The binder, an antibody Fv, covers a patch of its target made of the end of a helix, the loop that follows it and some neighbouring strand residues. The target is an iron-sulfur cluster biosynthesis protein from Micrococcales, or possibly one domain of it.

Target sequence: MLTVTENARTAVGTLAEQAGVPAEGGLRIAQSADQPGNFELALVPAPQPEDQVVDEQGQTHVFVDSEAAIALATLELDAQPSTEGPGFVLSPQHD

Starting binder: VH: EVQLQQSGPELVKPGASVKVSCKASGYTFTSYHMYWVKQNHGESLEWIAYIRPSDGNPFYNQKFQGKATVTLDKSSSTAFMHLNSLTSEDSAVYYCARRNLGFDFWGQGTLVTVSA VL: QAVVTQESALTTSPGETVTLTCRSSTGAVADFNFFNWVQEKPDHLFSGLIGVQNNRFPGVPARFSGSLTGDKAVLTITGAQTEDEAIYFCALSLIGDPVFGGGTKLTVL

Predicted structure:
């Protein structure tokens, strides 16, 4: 299952507040339709019916498309601050 | 169907107060922030305040601090905005609007006219 | 504080493609498009069109689309209809305090 760092959780919370994402909403990760093997990030008001919910702790929600869930299962979502807002990165999970 | 139904127009004298209501229906009231917006002379829009319905916490545009007080009643899914010490500069149309990745649903507006 | 700027008025014809622009005095803010679009029709009838991240709200016709090009948010109406004659506001979503543009009056003749 994709893991989410504290930095990423904080970044998602900030973006959700800025965008006015409702309580059931969050950040959704799906495979890119245009570039297979790449992922797209979107703020959504609710998960899709078959989405995996990967952050059940706290008020922050991260959703993964069911097809992307397999590709992301060994990865970690992290965030780094930048002058243009948080930058998200996917990297191998740490043991 | 999502609807935001506001109270009717108000004609008041300077120094009076008004309370505008916004009754929400067709969605889970506690899942979305509710905003209040002023439309000055039919043109510009300015946010006044918002309220988080889950806990009733209000947040104010500094420009309207002391002028507006927002509250809600969860049991009736109704948001309220109280405007005090009215002057002619407060004459405007006031809207409630639901925050959802922007402002998807708006009330019909409440005309407030302050006239001597 | 950020200032959001729009064209004051535009004129188009039925069937034409028209673009409305919106920009902030602070320039581009993030990788996400935090501009959103609202339509005002006669008698103060407001409705949301395009949300943050170019999300078209349910029930909004497919001819409306949003995009971000450089530091400008763009609302495109592909094949304008006479009922699209309205005032279009954009807003920049900031934490707590959205900033509205002055609105663009679109005339369809």
């Amino acid at each position: 299952m994709l893991t989410v760092t504290e930095n990423a959780r904080t970044a998602v919370g900030t973006l959700a507040e800025q965008a006015g994402v409702p309580a059931e909403g969050g950040l959704r990760i799906a495979q890119s339709a245009d570039q297979p093997g790449n992922f797209e990030l979107a703020l959504v008001p609710a998960p899709q019916p078959e989405d995996q919910v990967v952050d059940e702790q706290g008020q922050t929600h991260v959703f993964v498309d069911s097809e992307a869930a397999i590709a992301l299962a060994t990865l970690e979502l992290d965030a780094q601050p930048s002058t243009e807002g948080p930058g998200f990165v996917l990297s191998p999970q740490h043991d | 169907e999502v609807q935001l139904q506001q109270s009717g127009p108000e004609l008041v004298k300077p120094g009076a107060s008004v309370k505008v209501s916004c009754k929400a229906s067709g969605y889970t009231f506690t899942s979305y922030h509710m905003y209040w917006v002023k439309q000055n002379h039919g043109e510009s829009l300015e946010w006044i305040a918002y309220i988080r319905p889950s806990d009733g916490n209000p947040f104010y545009n500094q420009k309207f601090q002391g002028k507006a007080t927002v509250t809600l009643d969860k049991s009736s899914s109704t948001a309220f905005m109280h405007l005090n010490s009215l002057t002619s500069e407060d004459s405007a149309v006031y809207y409630c609007a639901r925050r959802n990745l922007g402002f998807d649903f708006w009330g019909q507006g409440t005309l407030v006219t302050v006239s001597a | 504080q950020a200032v959001v700027t729009q064209e004051s008025a535009l004129t188009t014809s039925p069937g034409e493609t028209v673009t409305l622009t919106c920009r902030s005095s602070t320039g581009a803010v993030a990788d996400f498009n935090f501009f959103n679009w609202v339509q005002e029709k006669p008698d103060h009838l407001f409705s949301g069109l395009i949300g943050v991240q170019n999300n078209r709200f349910p029930g909004v016709p497919a001819r409306f689309s949003g995009s971000l090009t450089g530091d400008k948010a763009v609302l495109t109406i592909t094949g304008a209809q006479t009922e699209d004659e309205a005032i279009y506001f954009c807003a920049l979503s900031l934490i707590g305090d959205p900033v509205f543009g002055g609105g663009t009056k679109l005339t369809v003749l």

Every structure here, and every gain, loss or tie in binding, is computed rather than measured. HC and LC mark the binder's heavy and light chains, each numbered sequentially, and residues with neither label belong to the target. Each mutant is built on and compared with the reference, the best design up to that point.

At the start, HC Ser31 and HC Tyr32 in CDR-H1 meet the loop from Pro22 to Glu24. In CDR-H3, HC Arg99 hydrogen-bonds to the Gln18 backbone, while HC Leu101 bonds backbone to backbone with Ala19 and Gly20 and rests against Val21, Leu43, Val44 and Pro45. The light chain lies mainly along the helix.

Binding is modelled for HC R99D with LC S93H, a pair that neither helps nor hurts appreciably. Both positions give up their hydrogen bonds to Gln18, although HC Asp99 still touches Gly20, and HC Leu101 loses its bond to Ala19. A new salt bridge from HC Arg52 to Glu17 may offset these losses. The starting design remains the reference.

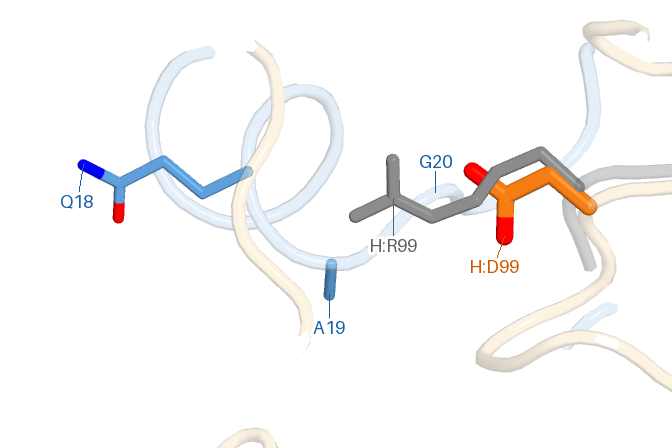
HC R99D beside Gln18, Ala19 and Gly20, with the old side chain in gray, the new one in orange and target residues in blue. Each close-up shows one of several predicted models, with close polar atoms joined by dashes; the discussion ignores those that don't recur across predictions.

The predicted affinity of the HC S31K mutant comes out far behind the reference. The serine pairs its backbone with Ala23 and hydrogen-bonds to Glu24, whereas the lysine mutant cannot be placed reliably on the target. Lysine might seem a natural partner for Glu24, but its length may be hard to accommodate where the two backbones run so close.

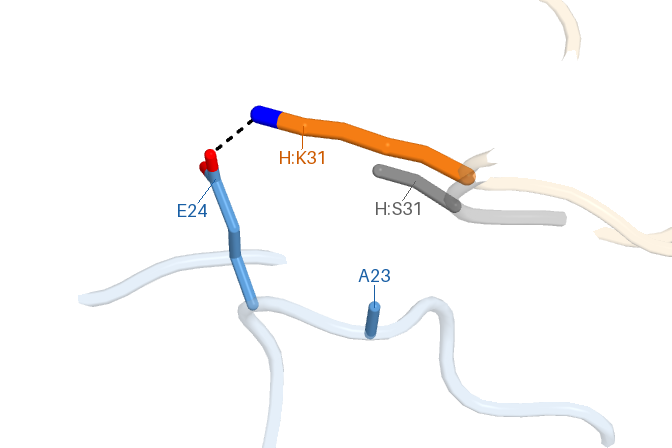
HC S31K with Ala23 and Glu24.

The LC Q53E mutant is predicted to bind much better. This CDR-L2 glutamine only grazes Leu41, Ala42 and Leu43, and the glutamate holds no lasting contact, so the site itself does not explain the gain. Elsewhere, HC His33 now hydrogen-bonds to and lies against Glu17, and HC Arg52 forms a salt bridge with it. Hydrogen bonds from HC Ser31 to Glu24 and HC Leu101 to Ala19 disappear, and HC Arg99 switches from the Gln18 backbone to that of Ala19. The added charge may favor a shifted pose that engages Glu17. This mutant becomes the reference.

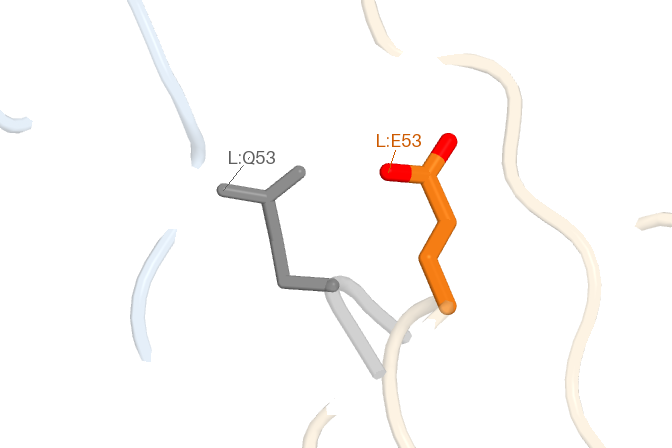
LC Q53E, with the old binder overlaid on the new pose and no target residue near enough to draw.

LC A30G leaves the modelled binder about as potent as before. Neither residue at this CDR-L1 position keeps contact with the target, so the methyl group appears dispensable. The reference is unchanged.

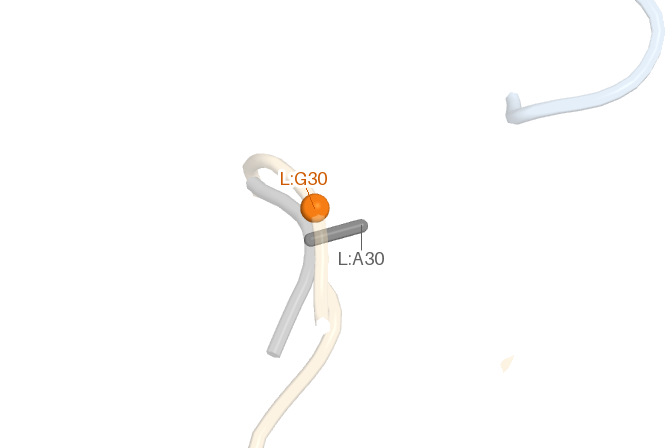
LC A30G, with no target residue within drawing range.

Per the model, HC R52K with LC F34M probably lowers affinity. In CDR-H2, the lysine hardly reaches Glu17, and both the salt bridge and the HC His33 contacts with Glu17 vanish. The methionine packs against Gln18 and Ala19, more than the phenylalanine does, and HC Arg99 and LC Ser93 regain bonds to Gln18. Releasing Glu17 plausibly outweighs these gains, though the two mutations cannot be separated.

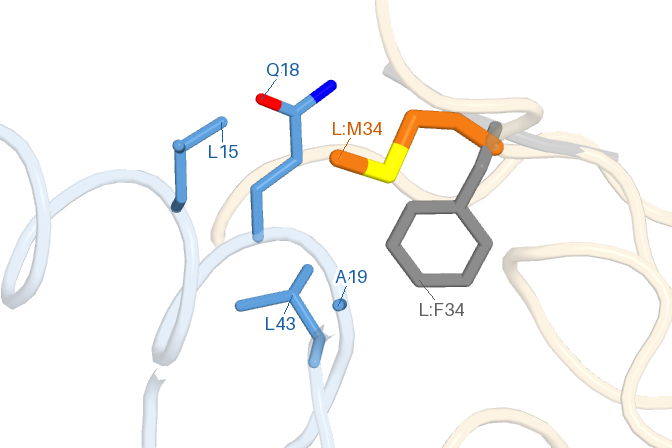
LC F34M near Leu15, Gln18, Ala19 and Leu43, with the old binder overlaid on the new pose.

HC Y32D with LC L94I sharply weakens predicted binding, leaving no dependable pose. In the reference, HC Tyr32 rests on Pro22, while LC Leu94 in CDR-L3 only brushes Gln18. Aromatic rings stack well on proline, so replacing one with a small charged group is the likelier cause, but neither mutation is tested alone.

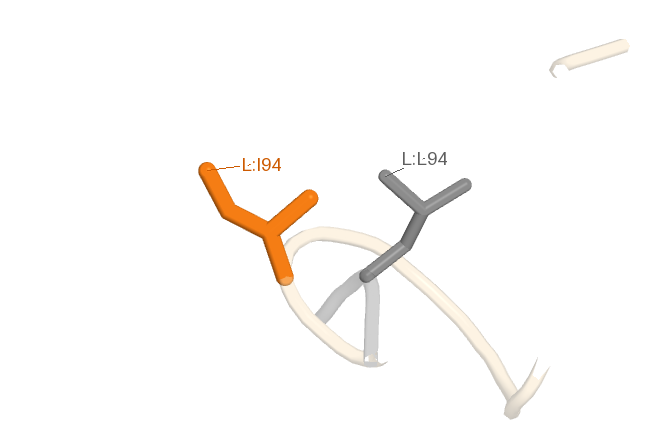
LC L94I overlaid on the earlier design's pose, with no target residue close enough to show.

Binding is computed for HC R99N, which hurts it. Asparagine stays against Gly20 but loses the hydrogen bond to the Ala19 backbone, presumably for lack of reach. The bond from HC His33 to Glu17 goes too, and new packing of LC Phe34 on Leu15 does not make up the difference.

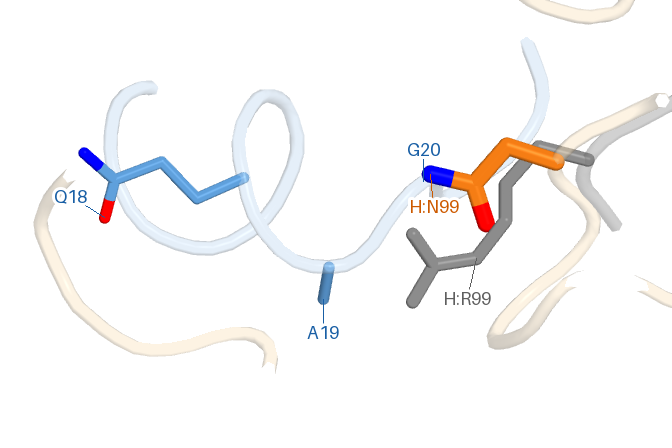
HC R99N with Gln18, Ala19 and Gly20.

For HC L101G with LC F32Y, predicted affinity falls far below the reference, and no convincing complex forms. HC Leu101 normally covers Ala19, Val21, Val44 and Pro45, and LC Phe32 sits among Leu15, Leu27, Leu41, Ala42, Leu43 and Phe88. Glycine removes the first set of side-chain contacts, while tyrosine would push a hydroxyl into greasy surroundings. Either could account for the loss.

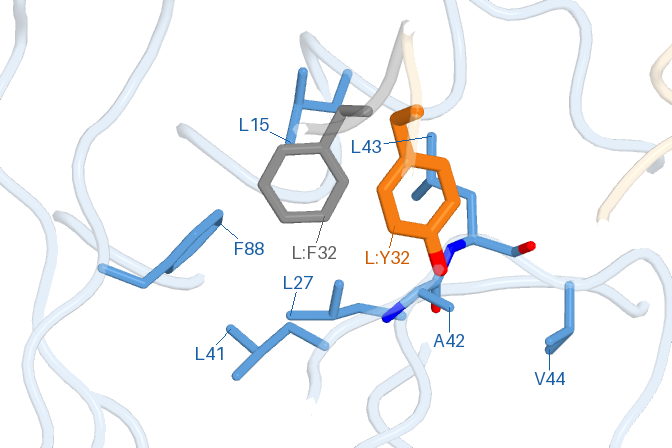
LC F32Y overlaid on the earlier design's pose, among Leu15, Leu27, Leu41, Leu43 and Phe88.

The mutant carrying HC R99F and LC I95L is expected to bind much worse, and its placement is uncertain. A phenyl ring cannot replace the arginine's hydrogen bond to the Ala19 backbone and may crowd Gly20. The CDR-L3 change is chemically milder, but it could also disturb the contact LC Ile95 makes with Leu15.

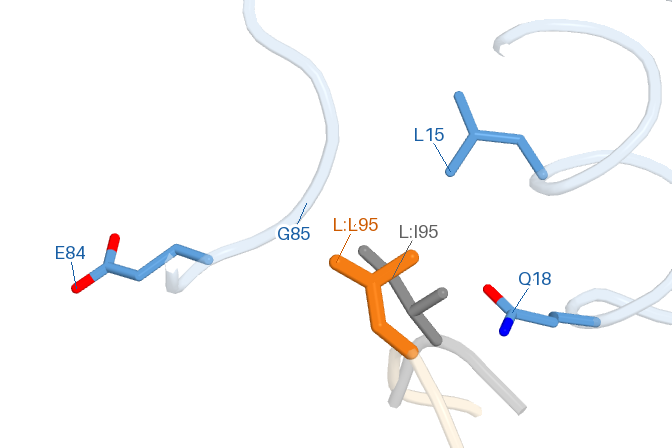
LC I95L overlaid on the earlier design's pose, near Leu15, Gln18, Glu84 and Gly85.

HC H33Q with LC I95P makes the binder more potent in the model. The glutamine hydrogen-bonds to both the side chain and the backbone of Glu17, where histidine bonds only to the side chain. The proline leaves Leu15 and just skims Gln18, while LC Phe34 takes up contact with Leu15. HC Arg99 returns to the Gln18 backbone, and HC Leu101 trades packing on Ala19 for a backbone bond to it. A flexible amide gripping Glu17 twice is a plausible source of the gain, though the proline may contribute. Both mutations join the reference.

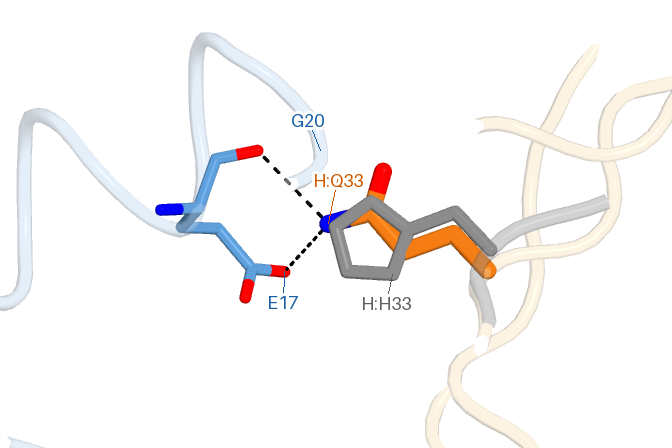
HC H33Q with Glu17 and Gly20.

According to the model, HC M34L with HC R99K probably reduces affinity. Lysine keeps the bond to the Gln18 backbone and the packing on Ala19 and Gly20, and HC position 34 is out of contact either way. The contacts therefore leave the drop unexplained.

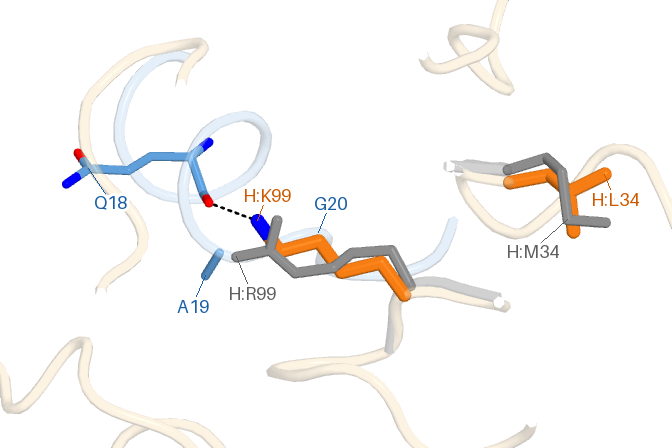
HC R99K and HC M34L, with Gln18, Ala19 and Gly20.

HC R99I greatly weakens modelled binding. Isoleucine keeps only the Gly20 contact, losing the Gln18 hydrogen bond and the packing on Ala19, and LC Phe32 slips off Phe88. A branched, nonpolar side chain seems ill suited to the exposed backbone at a helix end. Still, the earlier tie with aspartate, in a different background and alongside another mutation, suggests arginine is not needed in every setting.

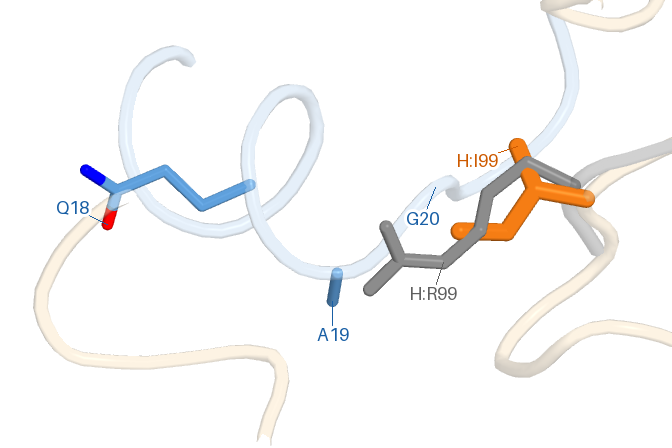
HC R99I with Gln18, Ala19 and Gly20.

Binding is estimated for HC L101S with LC L94V, and the pair hurts it. Serine keeps the backbone bond to Gly20 but loses the one to Ala19, along with the packing on Val21, Val44 and Pro45. LC Phe32 also leaves Leu15 and Leu43. The valine settles against Gln18 and Ala19, and new hydrogen bonds link HC Arg99 to Ala19 and LC Gly96 to Gln18. These polar gains apparently cannot replace the lost hydrophobic contact.

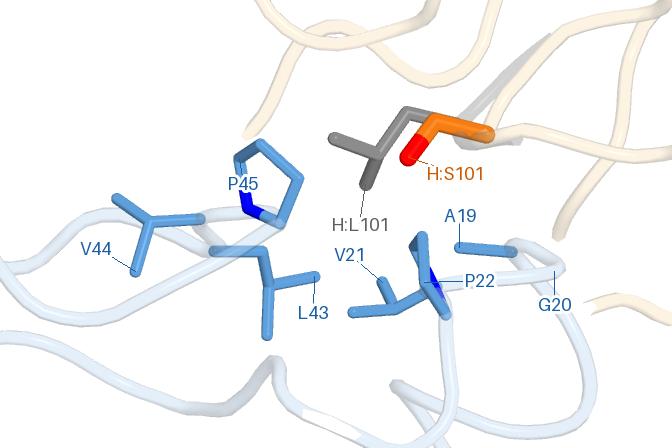
HC L101S beside Ala19, Gly20, Val21, Val44 and Pro45.

The computed affinity of HC P58T with LC P98I comes out about even with the reference. Neither position, in CDR-H2 and CDR-L3 respectively, holds a contact before or after. LC Glu53 gains a hydrogen bond to the Leu43 backbone without evident benefit, and the mutations are not kept.

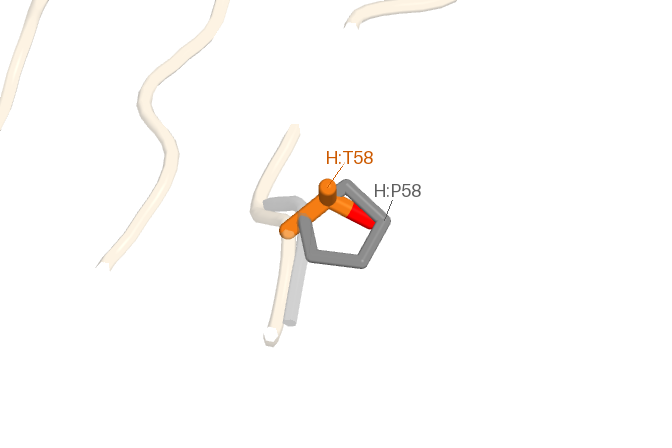
HC P58T, with no target residue near enough to draw.

The mutant with HC Q33N and HC L101N is predicted to bind far worse, with no trustworthy pose. Asparagine is one carbon shorter than glutamine and may be unable to make both bonds to Glu17. At HC position 101, it offers a polar amide to the nonpolar Val21, Val44 and Pro45. Every mutant replacing this leucine loses ground, although each carries a second mutation.

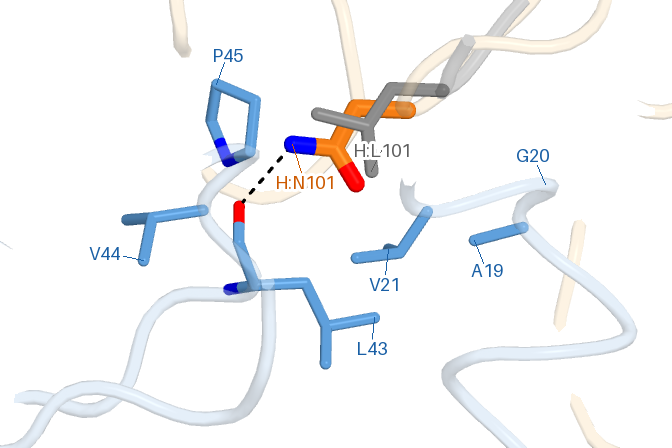
HC L101N near Gly20, Val21, Leu43, Val44 and Pro45.

LC V29G renders the binder neither clearly more nor less potent in the model. Valine and glycine alike make only glancing contact with Glu84, so this CDR-L1 position seems peripheral. LC Phe34 loses its packing on Ala19 and Leu43 at little apparent cost, and the reference stands.

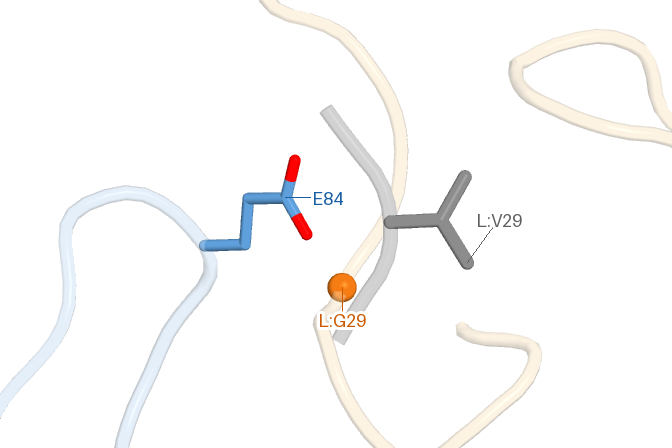
LC V29G with Glu84.

The best design overall carries LC Q53E, HC H33Q and LC I95P. It has a confidently modelled interface and is predicted to bind far better than the starting design.

Final binder: VH: EVQLQQSGPELVKPGASVKVSCKASGYTFTSYQMYWVKQNHGESLEWIAYIRPSDGNPFYNQKFQGKATVTLDKSSSTAFMHLNSLTSEDSAVYYCARRNLGFDFWGQGTLVTVSA VL: QAVVTQESALTTSPGETVTLTCRSSTGAVADFNFFNWVQEKPDHLFSGLIGVENNRFPGVPARFSGSLTGDKAVLTITGAQTEDEAIYFCALSLPGDPVFGGGTKLTVL

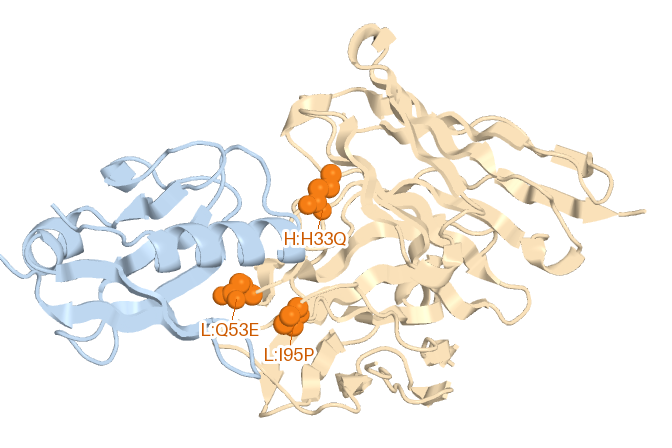
The whole final complex, with the target in pale blue, the binder in pale orange and the side chains that differ from the start as orange spheres.

Against this target, the predictions favor a polar grip on the helix end, flanked by hydrophobic packing. Glu17 is best served by a cluster of donors: HC Gln33, HC Tyr50 and the salt-bridging HC Arg52. The backbone around Gln18 and Ala19 suits the long, hydrogen-bonding HC Arg99, and LC Ser93 adds a backbone bond to Gln18. The nonpolar surfaces favor leucine at HC 101 over Val21, Val44 and Pro45, phenylalanine at LC 32 in the patch between Leu15 and Phe88, and an aromatic ring at HC 32 on Pro22, though the evidence for these comes from paired mutations. Glutamate is favored at LC 53, apparently through an indirect effect.

The predictions argue against lysine in place of the small HC Ser31, nonpolar residues at HC 99, small or polar ones at HC 101, and changes that loosen the hold on Glu17. The substitutions tried at LC 29, LC 30, LC 98 and HC 58 make little predicted difference.